# Shaping a minibinder for a LuxR-type helix-turn-helix protein

A leucine sits on a helix of the target, an HTH luxR-type domain-containing protein from Alphaproteobacteria, with arginines and other polar residues to either side. Facing it is a 63-residue binder with two helices. Every structure and every effect on binding described here is a computer prediction, with nothing measured.

Target sequence: MECASTVRPPTHDESAGARIARLTPREREVLVGLVAGGTNTSIGQRLGISPRTVELHRAQVMNRMNASSLTELLQIALSAGMAQSASTARSKHPSG

Starting binder: PSEKEKEEIKEIIFEILYKTLAILGKISDKLLEMNSPEAKILAKRIKEIMDILYLIAEIVAAQ

Predicted complex (target, then binder):
Amino acid sequence: MECASTVRPPTHDESAGARIARLTPREREVLVGLVAGGTNTSIGQRLGISPRTVELHRAQVMNRMNASSLTELLQIALSAGMAQSASTARSKHPSG
Amino acid sequence: PSEKEKEEIKEIIFEILYKTLAILGKISDKLLEMNSPEAKILAKRIKEIMDILYLIAEIVAAQ
Repeated sequence: MECASTVRPPTHDESAGARIARLTPREREVLVGLVAGGTNTSIGQRLGISPRTVELHRAQVMNRMNASSLTELLQIALSAGMAQSASTARSKHPSG
Repeated sequence: PSEKEKEEIKEIIFEILYKTLAILGKISDKLLEMNSPEAKILAKRIKEIMDILYLIAEIVAAQ
């Protein structure tokens, strides 16, 4: 019985912008901080939350953006037009 | 309770929070894809619950 199997992609009309719009406001703030090259500490300071809680938000951002790495998350954010002014050149030559 | 027991309890609580937030986020996303007024209302309520869970995380992190 394999006729109506498996794959109905749940989100085939999902752009990066649409995924960003679904985030909670705080999750979006954390994403903005990550794009700017912020640390858990610097983002937490800006948002008034602990670095441990920033990690929690970051995990949910990764999950909801369907990103398996920070690099992939940043690529998705850039494709949606999010600013990465200070960090744009760094993606060009990652050290290893 | 010992320092080790406190740390273990905190890790368990954060693990539960991670999983619960992930599930609620997925439910909210699916509801928003439905494009119905009822689903939008429920999605908003779920995001409010997620905000409460984030506050609980802050309380646990401060312990």

At the start, the binder's first helix lays Tyr18 and Leu21 against that leucine, target Leu56, and its second helix adds Tyr54. Each round mutates the parent, meaning the best binder so far.

## Round 1

Do glutamate in place of Asp29, valine in place of Leu32 and arginine in place of Ala61 improve, impair or maintain predicted binding?

They likely impair it severely. In the parent, Asp29 forms a salt bridge with target Arg64, Asp29 and Leu32 rest against target Arg22, and Ala61 grazes target Ser50. The variant cannot be placed reliably, so repulsion between Arg61 and target Arg52 is only one possible cause.

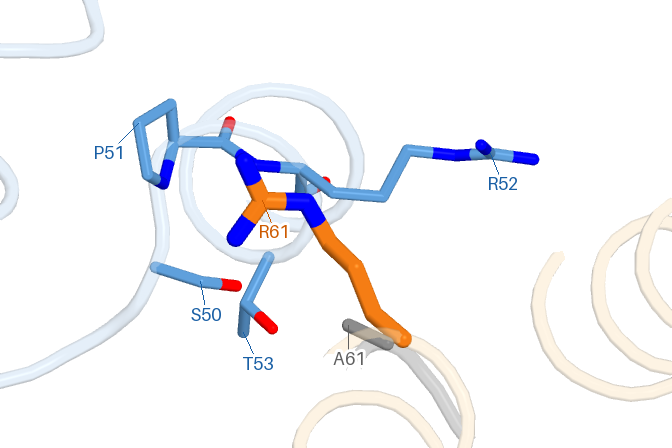
Arginine (orange) in place of Ala61 (gray), overlaid on the parent's pose, with target Ser50, Arg52 and Thr53 in blue. Each close-up shows one of several predicted models, with close polar atoms joined by dashes; the discussion ignores those that don't recur across predictions.

## Round 2

If the binder carried serine in place of Tyr18, histidine in place of Leu21, aspartate in place of Gly25 and methionine in place of Glu58, would predicted binding strengthen?

No, it is expected to weaken greatly, and no dependable pose emerges. Tyr18 and Leu21 cover target Leu56 in the parent, Gly25 lies near target Arg64, and Glu58 meets target Ile49 and Thr53. Losing nonpolar cover over the leucine may contribute.

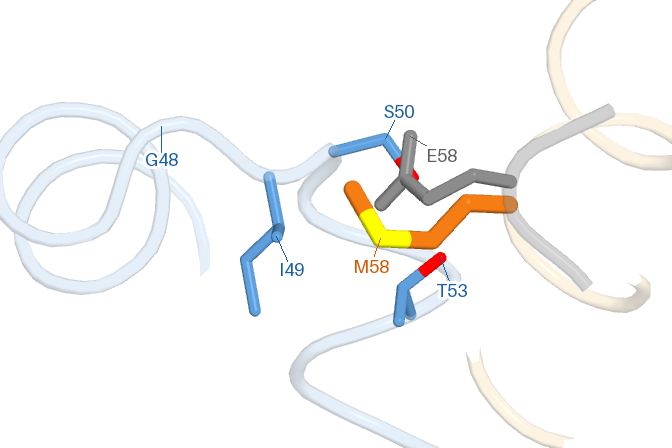
Methionine in place of Glu58, overlaid on the parent's pose near target Ile49, Ser50 and Thr53.

## Round 3

Does glutamate in place of Ser28 hurt or help?

It is predicted to help. The first-helix serine hardly reaches target Arg64, whereas the longer, negatively charged glutamate forms a salt bridge with it. That apparently outweighs losing Leu21's packing against target Gln60 and Lys47's hydrogen bond to the backbone of target Arg22. This design becomes the parent.

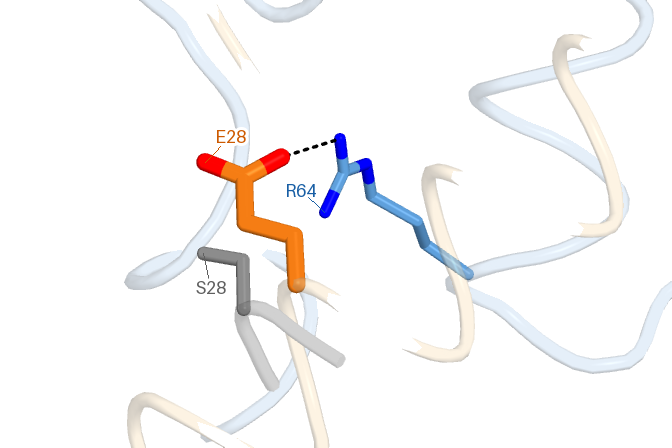
Glutamate in place of Ser28, beside target Arg64.

## Round 4

Is modelled binding improved, impaired or maintained by tyrosine in place of Glu11, arginine in place of Phe14 and glutamate in place of Ala57?

It is likely much impaired, and the binder's placement becomes uncertain. The parent holds target Arg52 through a salt bridge from Glu11 and packing from Phe14, while Ala57 brushes target Thr53 and Leu56. Removing an acid and adding a positive charge plausibly repels that arginine.

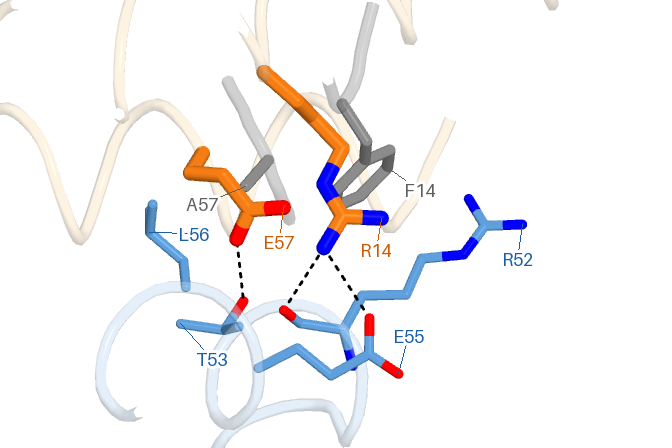
Arginine in place of Phe14 and glutamate in place of Ala57, with target Arg52, Thr53 and Leu56.

## Round 5

Would predicted binding strengthen with isoleucine in place of Leu17, methionine in place of Leu21, leucine in place of Glu28 and arginine in place of Glu58?

No, it is computed to fall sharply, with no reliable pose. Both parent leucines touch target Leu56, Glu28 pairs with target Arg64, and Glu58 hydrogen-bonds to target Ser50 and Thr53. Leucine cannot keep the salt bridge, and arginine cannot mimic an acid, but the blame is not separable.

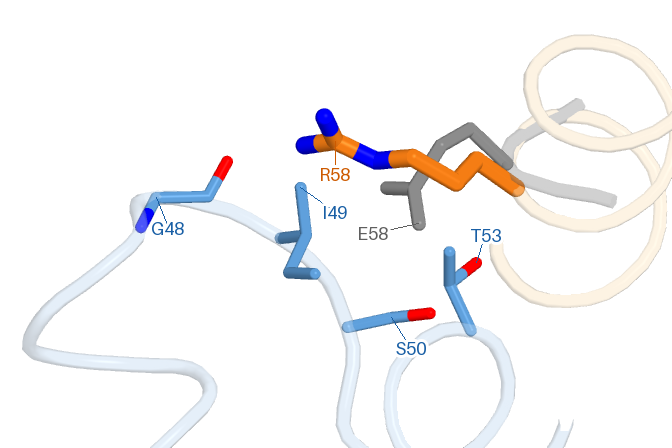
Arginine in place of Glu58, overlaid on the parent's pose near target Ile49, Ser50 and Thr53.

## Round 6

Do aspartate in place of Glu11, lysine in place of Tyr18 and serine in place of Ala22 hurt or help?

Together they are predicted to help, and all three carry forward. Asp11 keeps the salt bridge to target Arg52. Lys18 turns a hydrogen bond with target Glu55 into a salt bridge while still lying against target Leu56 and Ala59. Ser22 adds a backbone hydrogen bond with target Asn63. Better polar pairing along the first helix may explain the gain.

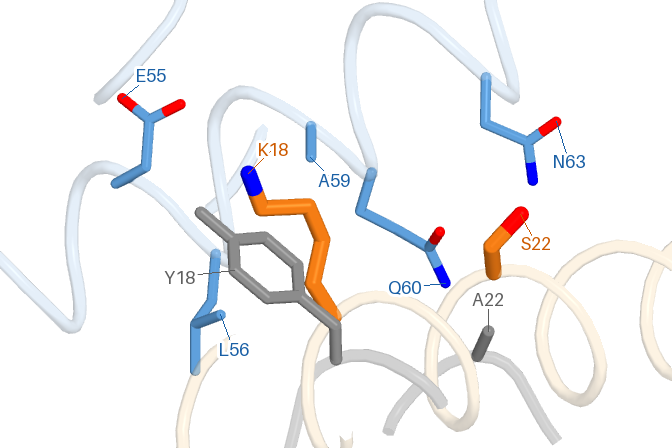
Lysine in place of Tyr18 and serine in place of Ala22, with target Glu55, Leu56, Ala59 and Asn63.

## Round 7

Do tyrosine in place of Leu21, threonine in place of Ser22, valine in place of Leu32 and glutamine in place of Tyr54 improve, impair or maintain predicted binding?

They likely impair it greatly. Gln54 hydrogen-bonds to target His57 but gives up target Leu56. Tyr21 still touches that leucine, yet Phe14 and Leu17 lose it, suggesting a disrupted nonpolar cluster. Thr22 meets target Asn63 without serine's hydrogen bond, and position 32 makes no lasting contact.

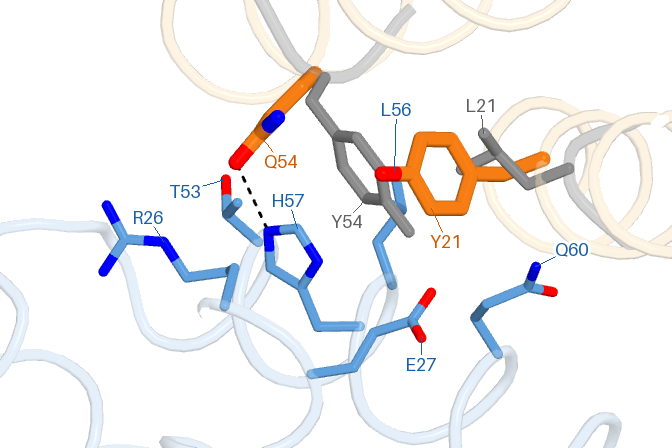
Glutamine in place of Tyr54 and tyrosine in place of Leu21, with target Leu56, His57 and Gln60.

## Round 8

If the binder carried arginine in place of Lys10, histidine in place of Asn35 and leucine in place of Glu58, would modelled binding strengthen?

No, a large loss is predicted, and the pose is unresolved. In the parent, Lys10 only skims target Arg52, and Asn35 in the loop has no stable partner. The likeliest cause is that leucine cannot reproduce Glu58's hydrogen bonds to target Ser50 and Thr53.

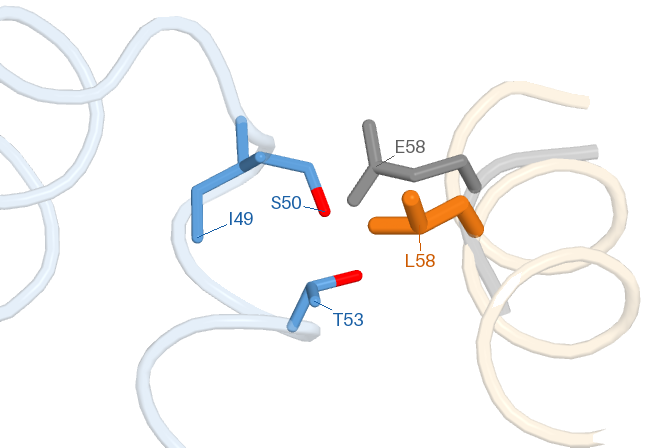
Leucine in place of Glu58, overlaid on the parent's pose near target Ile49, Ser50 and Thr53.

## Round 9

Do isoleucine in place of Lys10, arginine in place of Lys18, phenylalanine in place of Leu21 and glutamine in place of Asn35 hurt or help?

They are expected to hurt. Ile10 gains packing against target Arg52, Phe21 keeps leucine's contacts, and Gln35 stays unengaged. Arg18 retains target Ala59 but loses target Glu55 and Leu56, suggesting that positive charge alone does not substitute for lysine's fit.

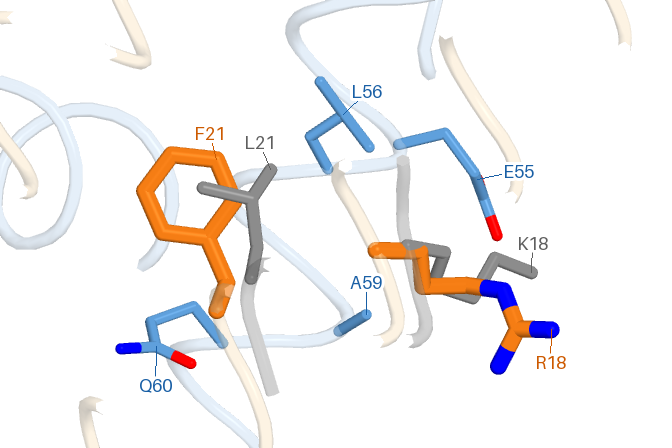
Arginine in place of Lys18 and phenylalanine in place of Leu21, with target Glu55, Leu56, Ala59 and Gln60.

## Round 10

Does glutamate in place of Leu32 improve, impair or maintain predicted binding?

It likely maintains it. Neither side chain holds a contact with the target, which may be why such different chemistry matters so little. The parent keeps Leu32.

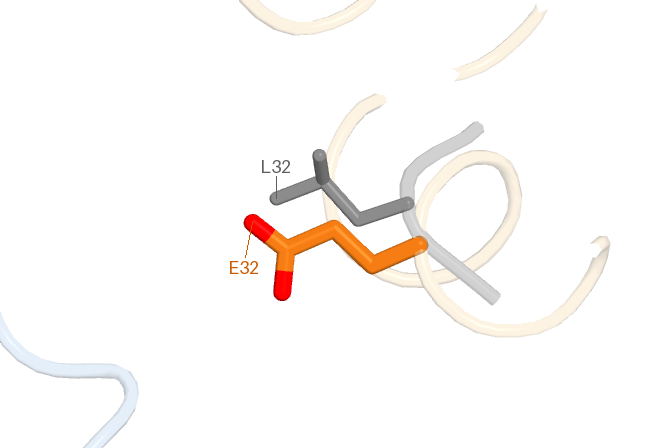
Glutamate in place of Leu32, with no target residue near enough to show.

## Round 11

Would predicted binding strengthen with alanine in place of Phe14, methionine in place of Glu28, glutamate in place of Asp29 and leucine in place of Lys47?

No, it is computed to weaken drastically, leaving no trustworthy pose. In the parent, Phe14 covers target Arg52 and Leu56, both acids pair with target Arg64, and Lys47 is unengaged. Removing the ring and one charge probably loosens two parts of the interface at once.

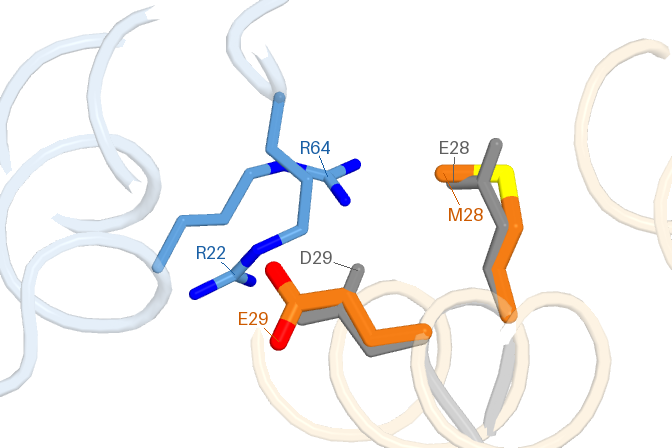
Glutamate in place of Asp29 and methionine in place of Glu28, overlaid on the parent's pose near target Arg22 and Arg64.

## Round 12

Do glutamine in place of Lys26, isoleucine in place of Leu32, valine in place of Asn35 and glutamine in place of Met50 hurt or help?

Neither, by prediction, so the parent stays. Gln50 exchanges packing against target Gln60 for hydrogen bonds to target Gln60 and Arg64. However, Gln26 scarcely reaches target Asn63, which lysine leans on, and Lys47 nears the like-charged target Arg64. These effects may cancel, while positions 32 and 35 remain uninvolved.

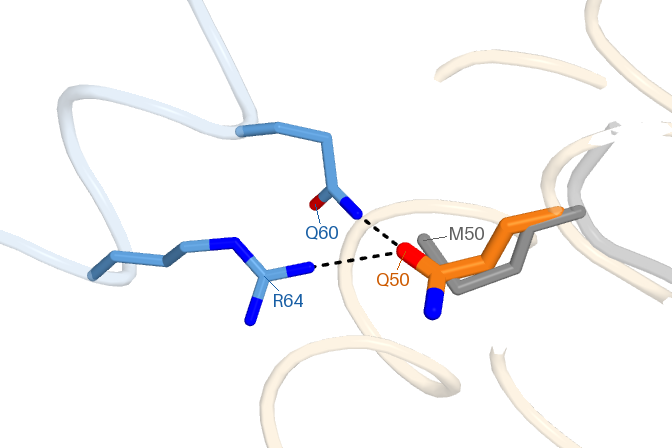
Glutamine in place of Met50, with target Gln60 and Arg64.

## Round 13

Is modelled binding improved, impaired or maintained by tyrosine in place of Asp11, tyrosine in place of Phe14, glycine in place of Lys18 and glutamine in place of Glu28?

It is likely badly impaired. The mutated positions lose salt bridges to target Arg52, Glu55 and Arg64, although Gln28 still hydrogen-bonds to the last. Tyr14 loses target Leu56, and Gly18 hardly reaches it. Glycine may also destabilize the helix.

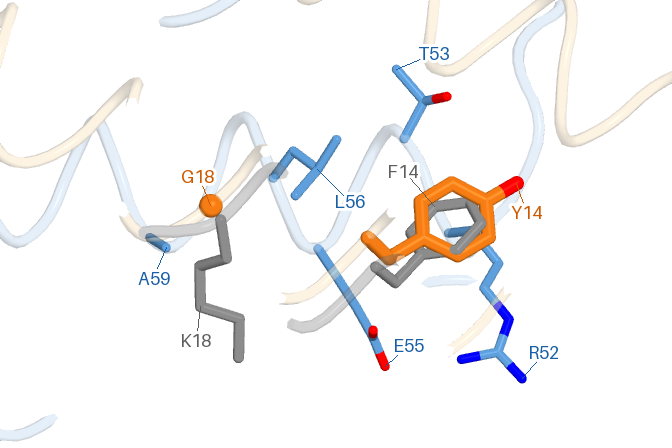
Tyrosine in place of Phe14 and glycine in place of Lys18, with target Arg52, Glu55 and Leu56.

## Round 14

If the binder carried alanine in place of Lys18, aspartate in place of Asn35, valine in place of Ile46 and aspartate in place of Glu58, would predicted binding strengthen?

No, it is expected to become far weaker. Ala18 loses target Glu55 and Ala59 and merely grazes target Leu56. Asp58 still hydrogen-bonds to target Thr53 but loses target Ile49 and Ser50. Both side chains seem too short. Positions 35 and 46 have no regular contacts either way.

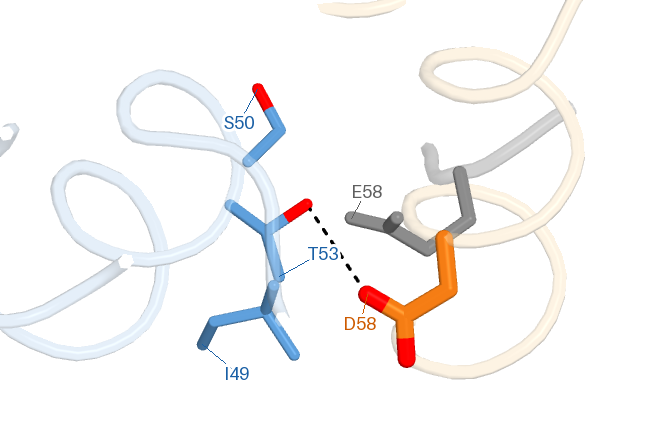
Aspartate in place of Glu58, with target Ile49, Ser50 and Thr53.

## Round 15

Do valine in place of Gly25, glutamate in place of Leu32, aspartate in place of Asn35 and glutamate in place of Ala61 hurt or help?

They are predicted to help, and all four enter the parent. Val25 nestles against target Gln60 and Arg64, which glycine hardly reaches. Glu61, near the end of the second helix, rests on target Ser50 and forms a salt bridge with target Arg52. Since Glu32 and Asp35 have no stable target partners, the other two probably supply the gain, despite lost packing by Met50 on target Gln60 and Glu58 on target Thr53.

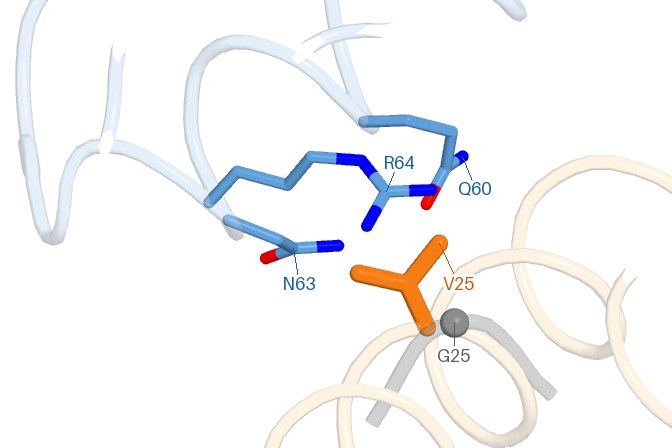
Valine in place of Gly25, with target Gln60, Asn63 and Arg64.

## Round 16

Does tryptophan in place of Phe14 improve, impair or maintain predicted binding?

It likely impairs it severely. Tryptophan keeps target Arg52 and Leu56 and adds target Thr53, but the binder's Glu7 loses its salt bridge to that arginine, and Lys10 loses contact with it too. The larger ring may disturb this arrangement, though the contacts only partly explain so large a drop.

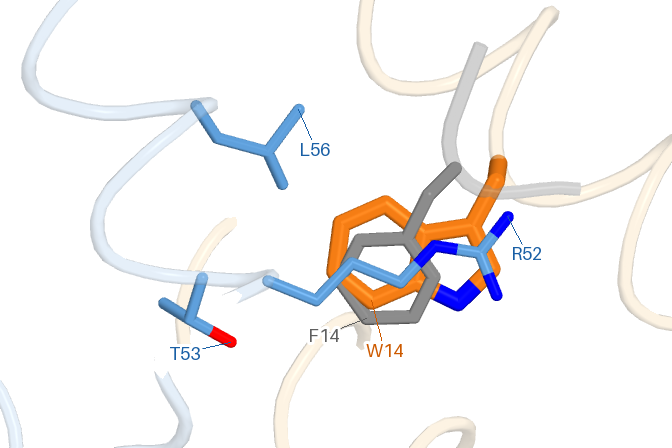
Tryptophan in place of Phe14, with target Arg52, Thr53 and Leu56.

## Round 17

Would modelled binding strengthen with tyrosine in place of Lys18, alanine in place of Ser22, serine in place of Glu28 and alanine in place of Glu61?

No, restoring these starting residues is predicted to weaken it greatly. Tyr18 loses target Ala59, and Ala22 loses the hydrogen bond to target Asn63. Ser28 offers target Arg64 only a hydrogen bond, and target Arg52 loses its salt bridges from positions 61 and 7. Poorer charge pairing is a plausible cause.

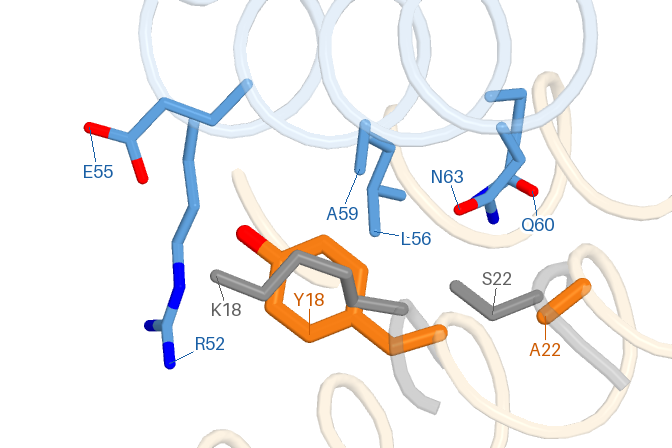
Tyrosine in place of Lys18 and alanine in place of Ser22, with target Leu56, Ala59, Gln60 and Asn63.

## Round 18

Do asparagine in place of Val25, glutamine in place of Asp29 and aspartate in place of Glu61 hurt or help?

They are computed to hurt. Asn25 keeps target Gln60 but loses target Arg64, and neutral Gln29 trades salt bridges with target Arg22 and Arg64 for a hydrogen bond to the backbone of target Asn63. Asp61 preserves glutamate's contacts, so the first two mutations seem the likelier causes.

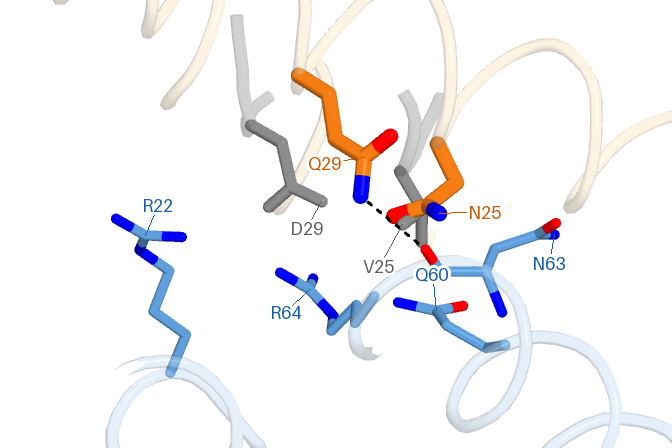
Asparagine in place of Val25 and glutamine in place of Asp29, with target Arg22, Gln60, Asn63 and Arg64.

## Round 19

Does threonine in place of Leu17 improve, impair or maintain predicted binding?

It likely impairs it. Leu17 sits against target Leu56, while the shorter, more polar threonine only brushes it. This lone mutation suggests that nonpolar reach matters here.

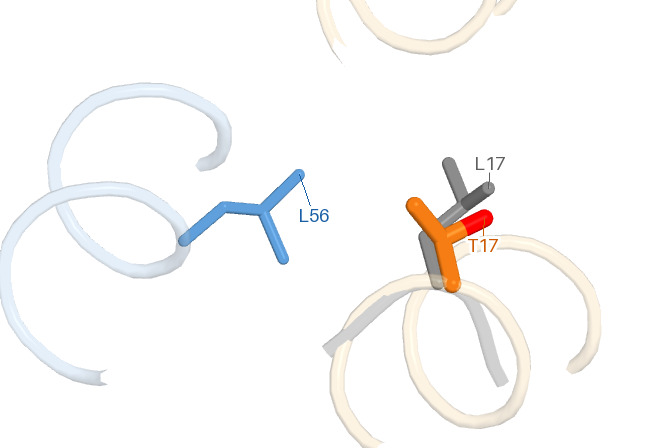
Threonine in place of Leu17, beside target Leu56.

## What does this target want from a binder?

The best design comes from round 15 and includes the mutations of rounds 3 and 6. It is predicted to bind far better than the start, with a confidently modelled interface.

Final binder: PSEKEKEEIKDIIFEILKKTLSILVKIEDKLEEMDSPEAKILAKRIKEIMDILYLIAEIVEAQ

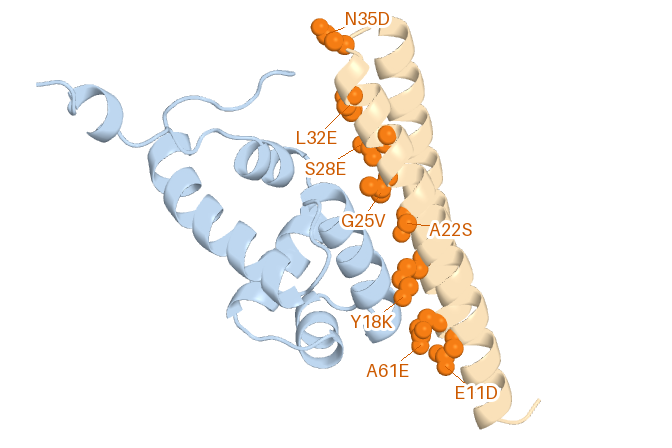
The final complex, with the target pale blue, the binder pale orange and side chains that differ from the start as orange spheres.

The predictions favor close nonpolar cover over target Leu56, supplied by the binder's Phe14, Leu17, Leu21 and Tyr54 and the long side chain of Lys18. That lysine's salt bridge to target Glu55 is absent from the final model, but its packing persists. Nearby, they favor a compact nonpolar Val25 against target Gln60 and Arg64, and a small polar Ser22 beside target Asn63.

At both ends of this patch they favor acids: Glu7, Asp11 and Glu61 for target Arg52, and Glu28 and Asp29 for target Arg64, with Asp29 also reaching target Arg22. Glu58 seems worth keeping, although it is only replaced alongside other mutations and is not a main final contact. Binder positions 32 and 35 appear tolerant.

The predictions argue against enlarging Phe14 to tryptophan, shortening Leu17 or Lys18, and neutralizing the acids that face target arginines. The evidence is clearest for Phe14, Leu17 and Glu28, each tested by a single mutation.